The starting design was a nanobody (VHH) of 113 residues, modelled against a largely helical face of the plasmid maintenance system killer protein from an unclassified Aureimonas.

Target sequence: MDIASIRHKALQDFAQTGRSKGLPGNLVGRLRNMLAYLNAIVTTEELKLPPNFGAHQLGGDRAGIWSLTLTKNWRMTFCINEALEIEDLDLEDYH

Starting nanobody: DVQLQASGGGSVQAGGSLRLSCVASQNLSDFDAVGWYRQVPGSQRERVALIFKTIILYAGSVEGRFTISRDNAKNSIYLQMNNLKPEDSAVYYCRADSLLGYWGQGTQVTVSS

Predicted starting complex, target first:
């Protein structure tokens, strides 16, 4: 699935160059793994297939935003548009 | 720059078999996801098969007939296609994904009735 935009600057640099500066070092391997999967999926339903991704949509004032679990405290979040492109890919600290 | 070279296409009668190969220019273990796609003129590319870790996915139209595999020691991705049908005729492309996705140049498969 095409990634149309990345909000998190260090994550955008990582996706474009492979440089991981500004990212939590313990997340780099899992981030690479998740980005590879996001590139390879063709339907929204496939987000839920990896057992450890914890894929779900948020509720309330963030309704429709997807969340993947990196760790207890870190999430990858994004929207999927009508053209089935990933938008506003972000990395969030949920302390 | 990653290069993927697909081969093994050709013409075959319906019910026949073909094996597609795709060789990567760098270490295939660097890619967390690998797959095969196909395209007929005027249509979008359709994902035929995917490997991501232990997850293997097939398009419903090919399930039970096609088998994707990878051999990291040979930097190669394979598609074994059995019981071929005329509707399987397409250009087949391999793809490898890490931070970015990379396409092979394609190989033509033609299945005659």
């Amino acid at each position: 699935m095409d990634i149309a935009s990345i909000r998190h600057k260090a994550l955008q640099d990582f996706a474009q160059t492979g440089r991981s500066k500004g990212l939590p070092g313990n997340l780099v391997g899992r981030l690479r793994n998740m980005l590879a999967y996001l590139n390879a999926i063709v339907t929204t339903e496939e987000l839920k297939l990896p057992p450890n991704f914890g894929a779900h949509q948020l509720g309330g004032d963030r309704a429709g935003i997807w969340s993947l679990t990196l760790t207890k405290n870190w999430r990858m979040t994004f929207c999927i548009n009508e053209a089935l492109e990933i938008e506003d890919l972000d990395l969030e600290d949920y302390h | 720059d990653v290069q993927l070279q697909a081969s093994g296409g050709g013409s075959v009668q319906a019910g026949g078999s073909l094996r597609l190969s795709c060789v990567a220019s760098q270490n295939l273990s660097d890619f967390d996801a690998v797959g095969w796609y196909r395209q007929v003129p005027g249509s979008q590319r359709e994902r035929v098969a995917l490997i991501f870790k232990t997850i293997i996915l097939y398009a419903g139209s090919v399930e039970g007939r096609f088998t994707i595999s990878r051999d990291n020691a040979k930097n190669s991705i394979y598609l074994q296609m059995n019981n071929l049908k005329p509707e399987d005729s397409a250009v087949y492309y391999c793809r490898a994904d890490s931070l970015l996705g990379y396409w092979g140049q394609g190989t033509q498969v033609t299945v005659s009735s």

Every structure and binding outcome described here was computed, and none was measured. Residues are numbered sequentially along each chain, not by an antibody scheme.

In CDR2 of the binder, F52 lay against target N33, Y37 and F53, and K53 hydrogen-bonded to N33. Binder L50 met target A40, while I55 and L57 together covered target E46, L49 and P50. Framework residue R47 formed a salt bridge with target E46, touched V42 and hydrogen-bonded to the backbone of A40. D32 in CDR1 rested on target N33 and A36. In CDR3, D97 and S98 ran alongside target A36 and N39, and L99 reached target F14, A15 and R32.

## Variant 1: A33V

The CDR1 substitution A33V was predicted to be neutral. Alanine had only grazed target A36 and A40, and the larger valine packed against both. Meanwhile, binder D97 lost its contact with A36, and S98 and L99 lost their backbone hydrogen bonds to the target. Gains and losses may have cancelled, and the starting design was kept.

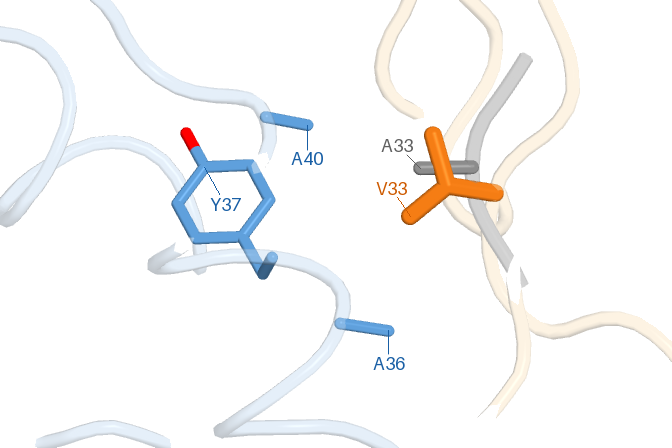
A33V beside target A36, Y37 and A40, with the old side chain in gray, the new one in orange and target residues in blue. Here and below, any dashes link polar atoms that lie close in one sampled model; some don't hold up in repeat predictions, and the text doesn't count them.

## Variant 2: F52V and L57N

With F52V and L57N in CDR2, the nanobody was expected to be a much weaker binder. The phenylalanine ring had spanned target N33, Y37 and F53, whereas valine reached only Y37. Asparagine gained a hydrogen bond to target Y37 and kept L49, but gave up E46. Reduced packing was a plausible cause, though it could not be assigned to either substitution alone.

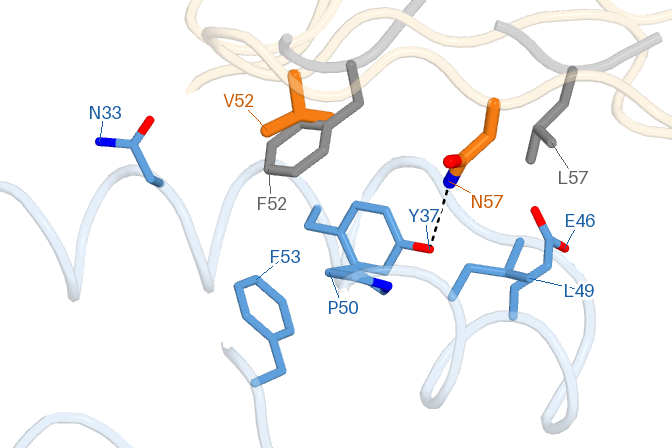
F52V and L57N among target N33, Y37, E46, L49 and F53.

## Variant 3: F52M and L99F

Combining F52M in CDR2 with L99F in CDR3 was predicted to weaken binding greatly. Methionine, hydrophobic but flexible, kept only target Y37 of the ring's partners. The phenylalanine at binder position 99 lay on target T17 and G18, without leucine's contacts to F14, A15 and R32 or its backbone hydrogen bond to N39. Either change could have been responsible.

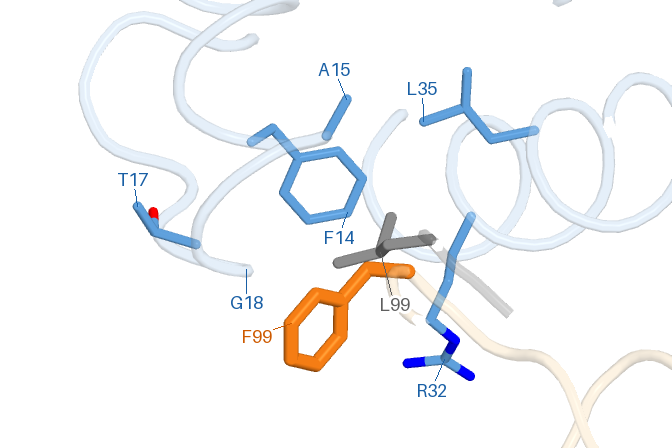
L99F with target F14, A15, T17, G18 and R32.

## Variant 4: F52D

On its own, F52D was predicted to be strongly deleterious. Aspartate touched target Y37 but not N33 or F53, and binder R47, K53 and S98 lost hydrogen bonds. A short, charged side chain probably suited this partly aromatic patch poorly, since it covers little surface and is costly to remove from water.

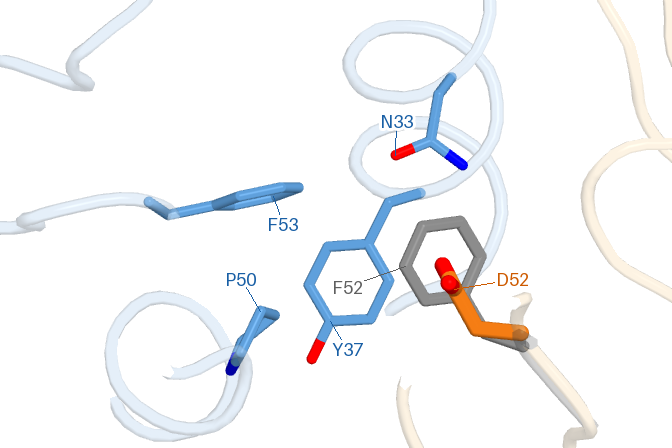
F52D facing target N33, Y37, P50 and F53.

## Variant 5: D32R

Reversing a CDR1 charge with D32R left predicted binding about the same. The arginine kept the contacts with target N33 and A36, hydrogen-bonded to N33 and packed against the target's own R32. That brought like charges close together, and binder K53 lost its hydrogen bond to N33, which may have offset the gains. The substitution was not kept.

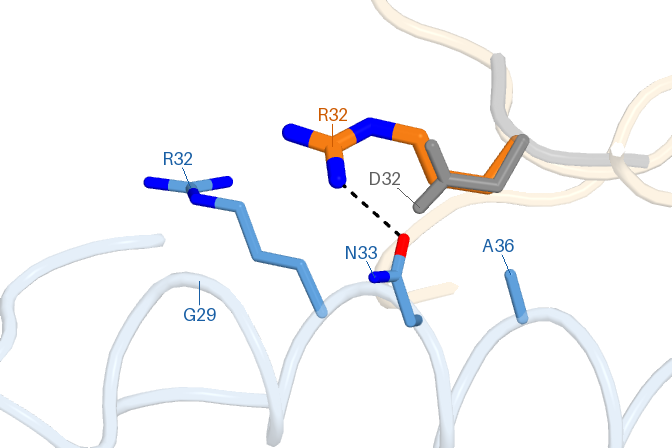
Binder D32R near target G29, R32, N33 and A36.

## Variant 6: L50S and F52L

The CDR2 pair L50S and F52L made the nanobody far less likely to bind, by the model. The original residues had covered target A40, N33, Y37 and F53, and both replacements were smaller. The variant could not be placed reliably on the target, so there were no new contacts to interpret.

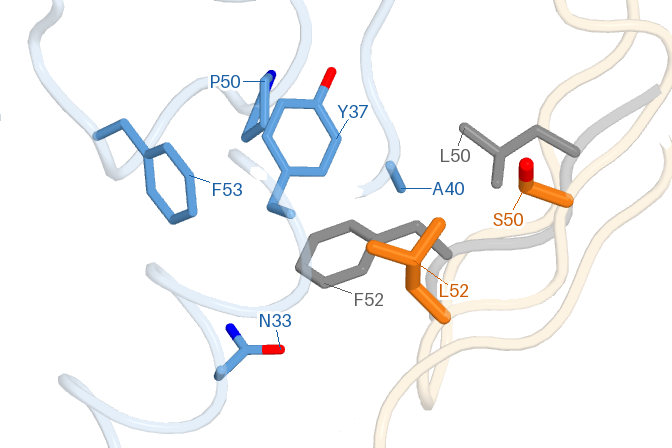
L50S and F52L with target N33, Y37, A40 and F53.

## Variant 7: F52L

F52L alone was expected to give a much weaker binder. Like valine, methionine and aspartate before it, leucine held on to target Y37 and lost N33 and F53. Framework contacts also changed, with the binder's own Y37 replacing R47 at target A40 and V42. Hydrophobicity apparently was not enough at position 52, which seemed to need the breadth of a flat aromatic ring.

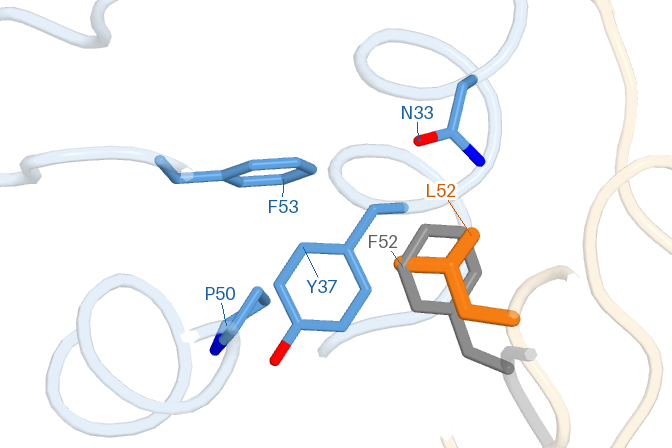
F52L against target N33, Y37, P50 and F53.

## Variant 8: L100K

In CDR3, L100K was predicted to strengthen binding. Leucine had made only glancing contact with target A15 and N39. Lysine packed against target Q16 and hydrogen-bonded to its backbone, although binder D32 lost touch with A36. A long side chain with a polar tip probably suited this edge of the interface better than an underused hydrophobic one. This variant became the best design so far, and K100 was carried forward.

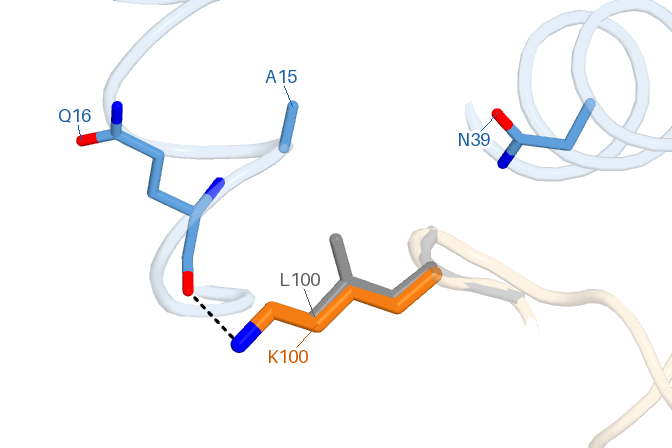
L100K beside target A15, Q16 and N39.

## Variant 9: L57M

Adding L57M in CDR2 made no appreciable difference to predicted binding. Methionine preserved leucine's contacts with target E46 and L49 and also reached Y37, while binder I55 lost L49. The position appeared to tolerate another hydrophobic residue of similar size, but leucine was retained.

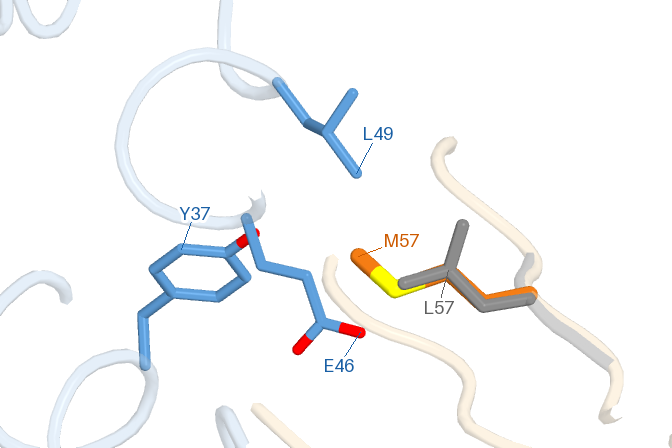
L57M with target Y37, E46 and L49.

## Variant 10: S98V

The CDR3 substitution S98V was predicted to weaken binding sharply. The serine's backbone had hydrogen-bonded to target A36 and N39, and valine instead packed on target R32. Binder D97 also lost target N39 and A40, and K100 lost its hydrogen bond to Q16. Because valine branches next to the backbone, it may have disfavored the loop shape that supported these contacts.

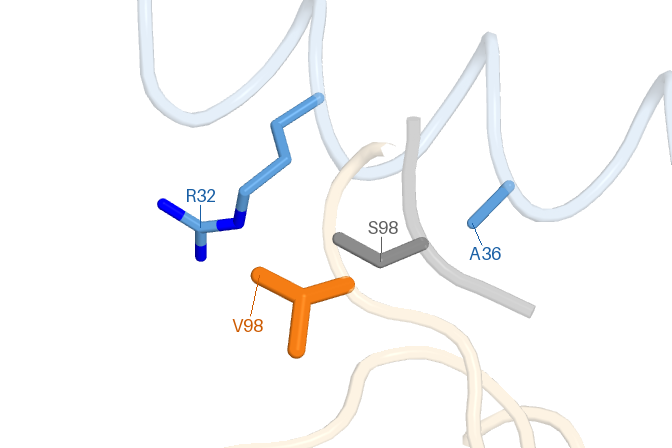
S98V next to target R32 and A36.

## Variant 11: L50Y and L57Q

A weaker binder was expected from L50Y with L57Q, both in CDR2. Tyrosine exchanged leucine's contact with target A40 for packing on Y37 and a hydrogen bond to E46. Glutamine kept target L49 but lost E46. The new contacts seemingly did not repay the loss of leucine packing, though the two effects could not be separated.

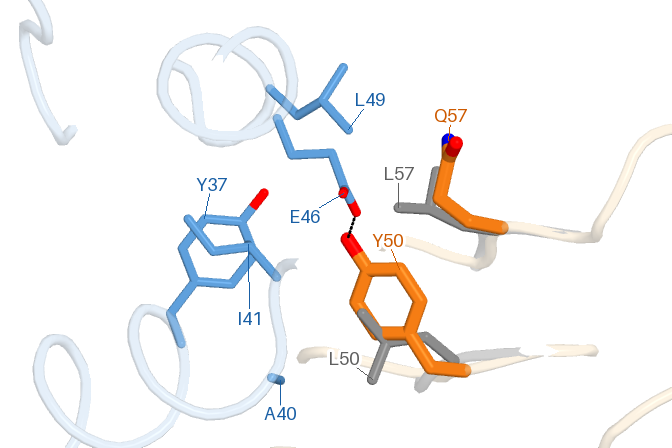
L50Y and L57Q among target Y37, A40, E46 and L49.

## Variant 12: L50K and R95Y

Together, L50K in CDR2 and R95Y in CDR3 were predicted to be highly deleterious. Lysine scarcely reached target A40, and tyrosine made no stable contact where arginine had brushed N39. The whole nanobody shifted, separating binder F52 from target F53 and binder L57 from target L49. A charge at the formerly hydrophobic position 50 may have contributed, but R95Y could not be ruled out.

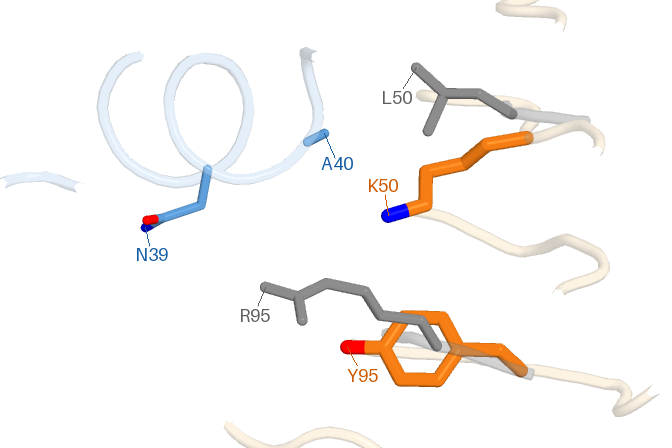
L50K and R95Y with target N39 and A40.

## Variant 13: F52N and S98K

By the model, a variant carrying F52N and S98K was far less likely to bind than the best design so far. It yielded no trustworthy pose from which to read contacts. The substitutions removed the CDR2 ring that lay on target N33, Y37, P50 and F53, and the CDR3 serine beside A36 and N39. Both positions had already been sensitive to single changes.

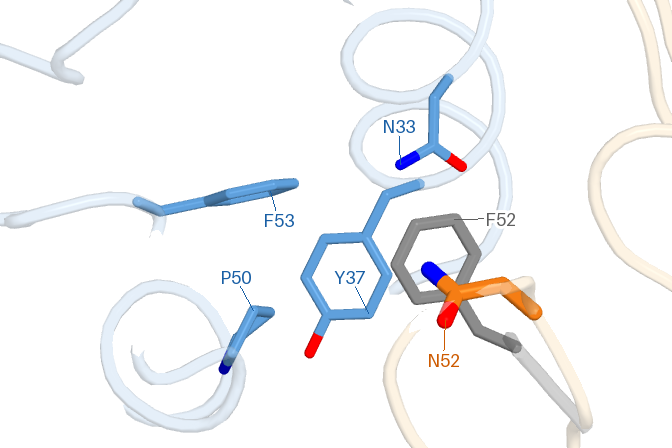
F52N with target N33, Y37, P50 and F53.

## Variant 14: R95Y and S98G

R95Y and S98G, both in CDR3, were predicted to weaken binding. Tyrosine again found no lasting partner. Glycine only skimmed target R32 and lacked serine's backbone hydrogen bonds, while binder D97 lost target N39 and A40. Glycine can form such bonds in principle, so its flexibility may have loosened the loop, although its effect was not isolated.

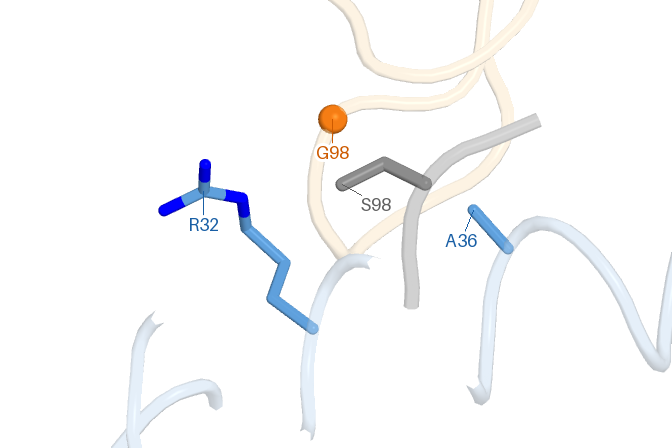
S98G near target R32 and A36.

## Variant 15: D32F and K53D

Pairing D32F in CDR1 with K53D in CDR2 was expected to produce a much weaker binder. Phenylalanine packed on target R32 and N33 but could not replace the hydrogen bond that D32 made to N33 in the best design so far. At binder position 53, the short aspartate lost lysine's contact with N33. The combined loss around this target asparagine may explain the result.

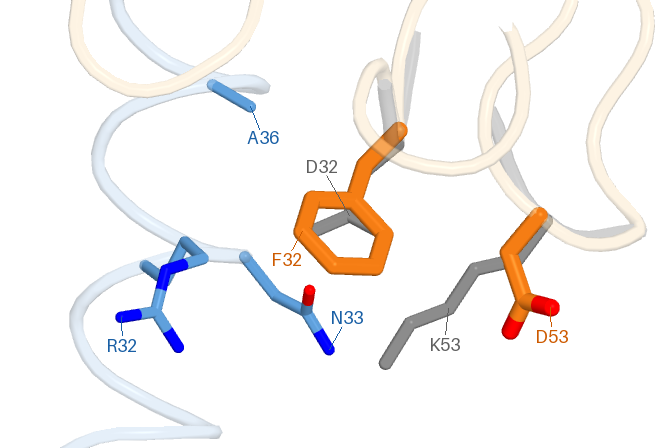
D32F and K53D around target R32, N33 and A36.

## Variant 16: I55P

The prediction for I55P in CDR2 was neutral. Proline maintained isoleucine's packing on target L49 and P50 and added Y37, and binder T54 reached target P51. The loop seemed to accommodate a rigid, nonpolar ring, but the extra contacts brought no clear benefit, and isoleucine stayed.

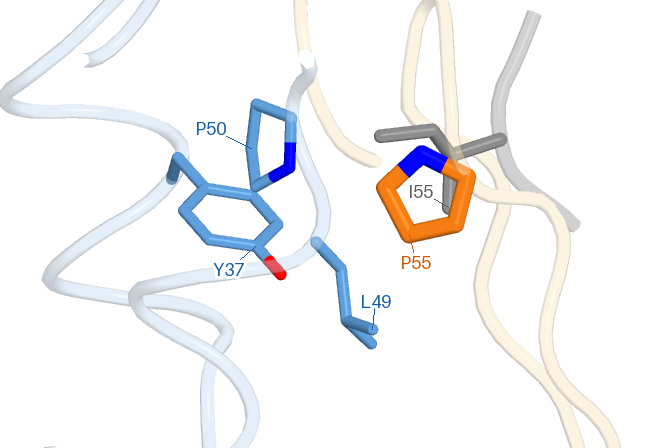
I55P against target Y37, L49 and P50.

## Variant 17: D32Q and L99F

D32Q in CDR1 with L99F in CDR3 was predicted to be beneficial. Glutamine gave up aspartate's hydrogen bond to target N33 but packed across R32, N33 and A36. Phenylalanine kept target F14, A15 and the backbone hydrogen bond to N39, trading R32 and L35 for T17 and G18. Binder K100 lost its hold on target Q16, and D97 lost A40.

The new packing may have outweighed these losses, though neither substitution could be credited alone. L99F had also appeared in variant 3, alongside F52M, so a poor combination need not condemn each of its parts. This variant became the best design so far, with both substitutions carried forward.

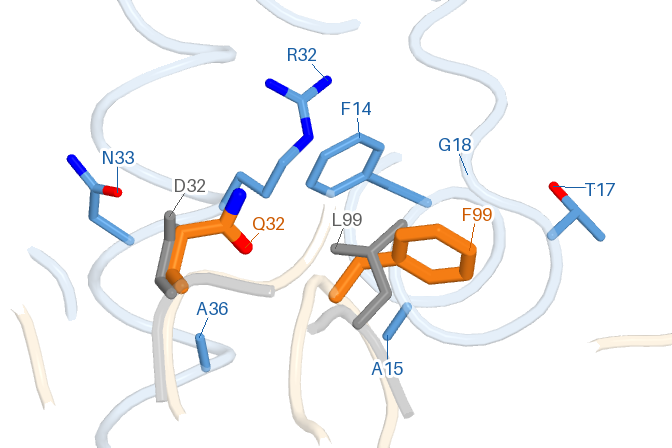
D32Q and L99F with target F14, A15, T17, G18, R32, N33 and A36.

## Variant 18: A33K and D97V

Introducing A33K in CDR1 and D97V in CDR3 made binding far less likely, by the model. Alanine had sat close to target A36 and A40, and aspartate had packed on A36 and N39. Lysine may have crowded the target helix, or valine may have disturbed CDR3, but without a dependable pose the cause remained open.

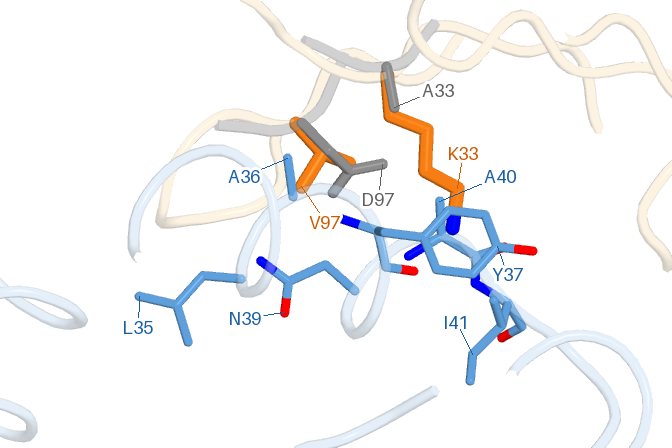
A33K and D97V, laid onto the earlier design's pose, near target A36, N39 and A40.

## Variant 19: D97E and S98G

The CDR3 substitutions D97E and S98G were predicted to be deleterious. Glutamate preserved the charge and the contact with target A36, but not that with N39. Glycine again lacked serine's backbone hydrogen bonds, and binder Q32 lost target A36. This was consistent with serine supporting the loop's shape, although the longer acid may also have mattered.

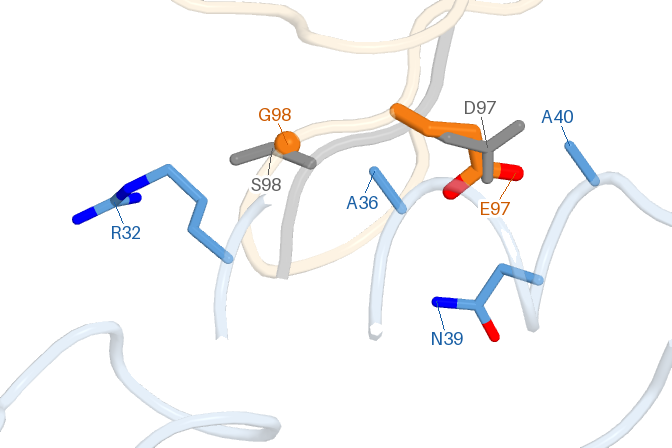
D97E and S98G beside target R32, A36, N39 and A40.

## The final design and what the predictions favor

The best design overall was variant 17, which carried D32Q, L99F and L100K. Its interface was modelled with confidence, and it was expected to be a much stronger binder than the starting design.

Final nanobody: DVQLQASGGGSVQAGGSLRLSCVASQNLSDFQAVGWYRQVPGSQRERVALIFKTIILYAGSVEGRFTISRDNAKNSIYLQMNNLKPEDSAVYYCRADSFKGYWGQGTQVTVSS

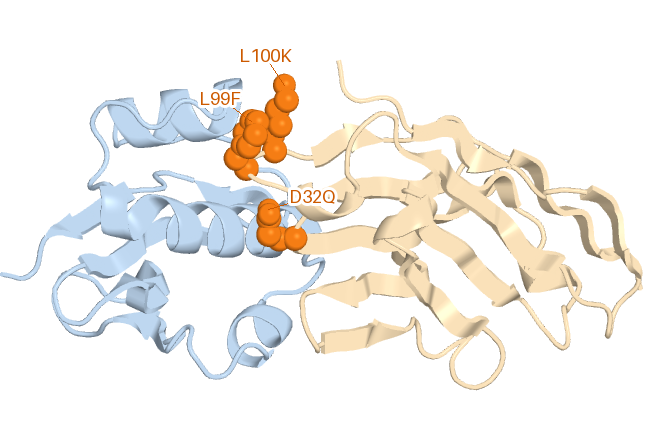
The final complex, with the target in pale blue, the binder in pale orange and the side chains that differ from the start as orange spheres.

Against this target, the predictions most clearly favor keeping binder F52, whose ring spanned target N33, Y37 and F53, and binder S98, whose backbone bonded to target A36 and N39. Around them, they favor leucine at binder position 50 over target A40, and nonpolar residues at 55 and 57 near target L49, where proline and methionine respectively were tolerated. Binder R47, K53 and D97 also stayed in the interface, but R47 was never varied, and the others changed only in pairs.

The predicted gains came at the edges of this core, from lysine at binder position 100 and then from glutamine at 32 together with phenylalanine at 99. The predictions argue against nonaromatic residues at 52 and valine at 98 and, on the less certain evidence of paired substitutions, against glycine at 98 and polar or charged residues at 50. They favor new contacts where the central ring packing and the CDR3 backbone hydrogen bonds survive, although added contact alone did not ensure a gain.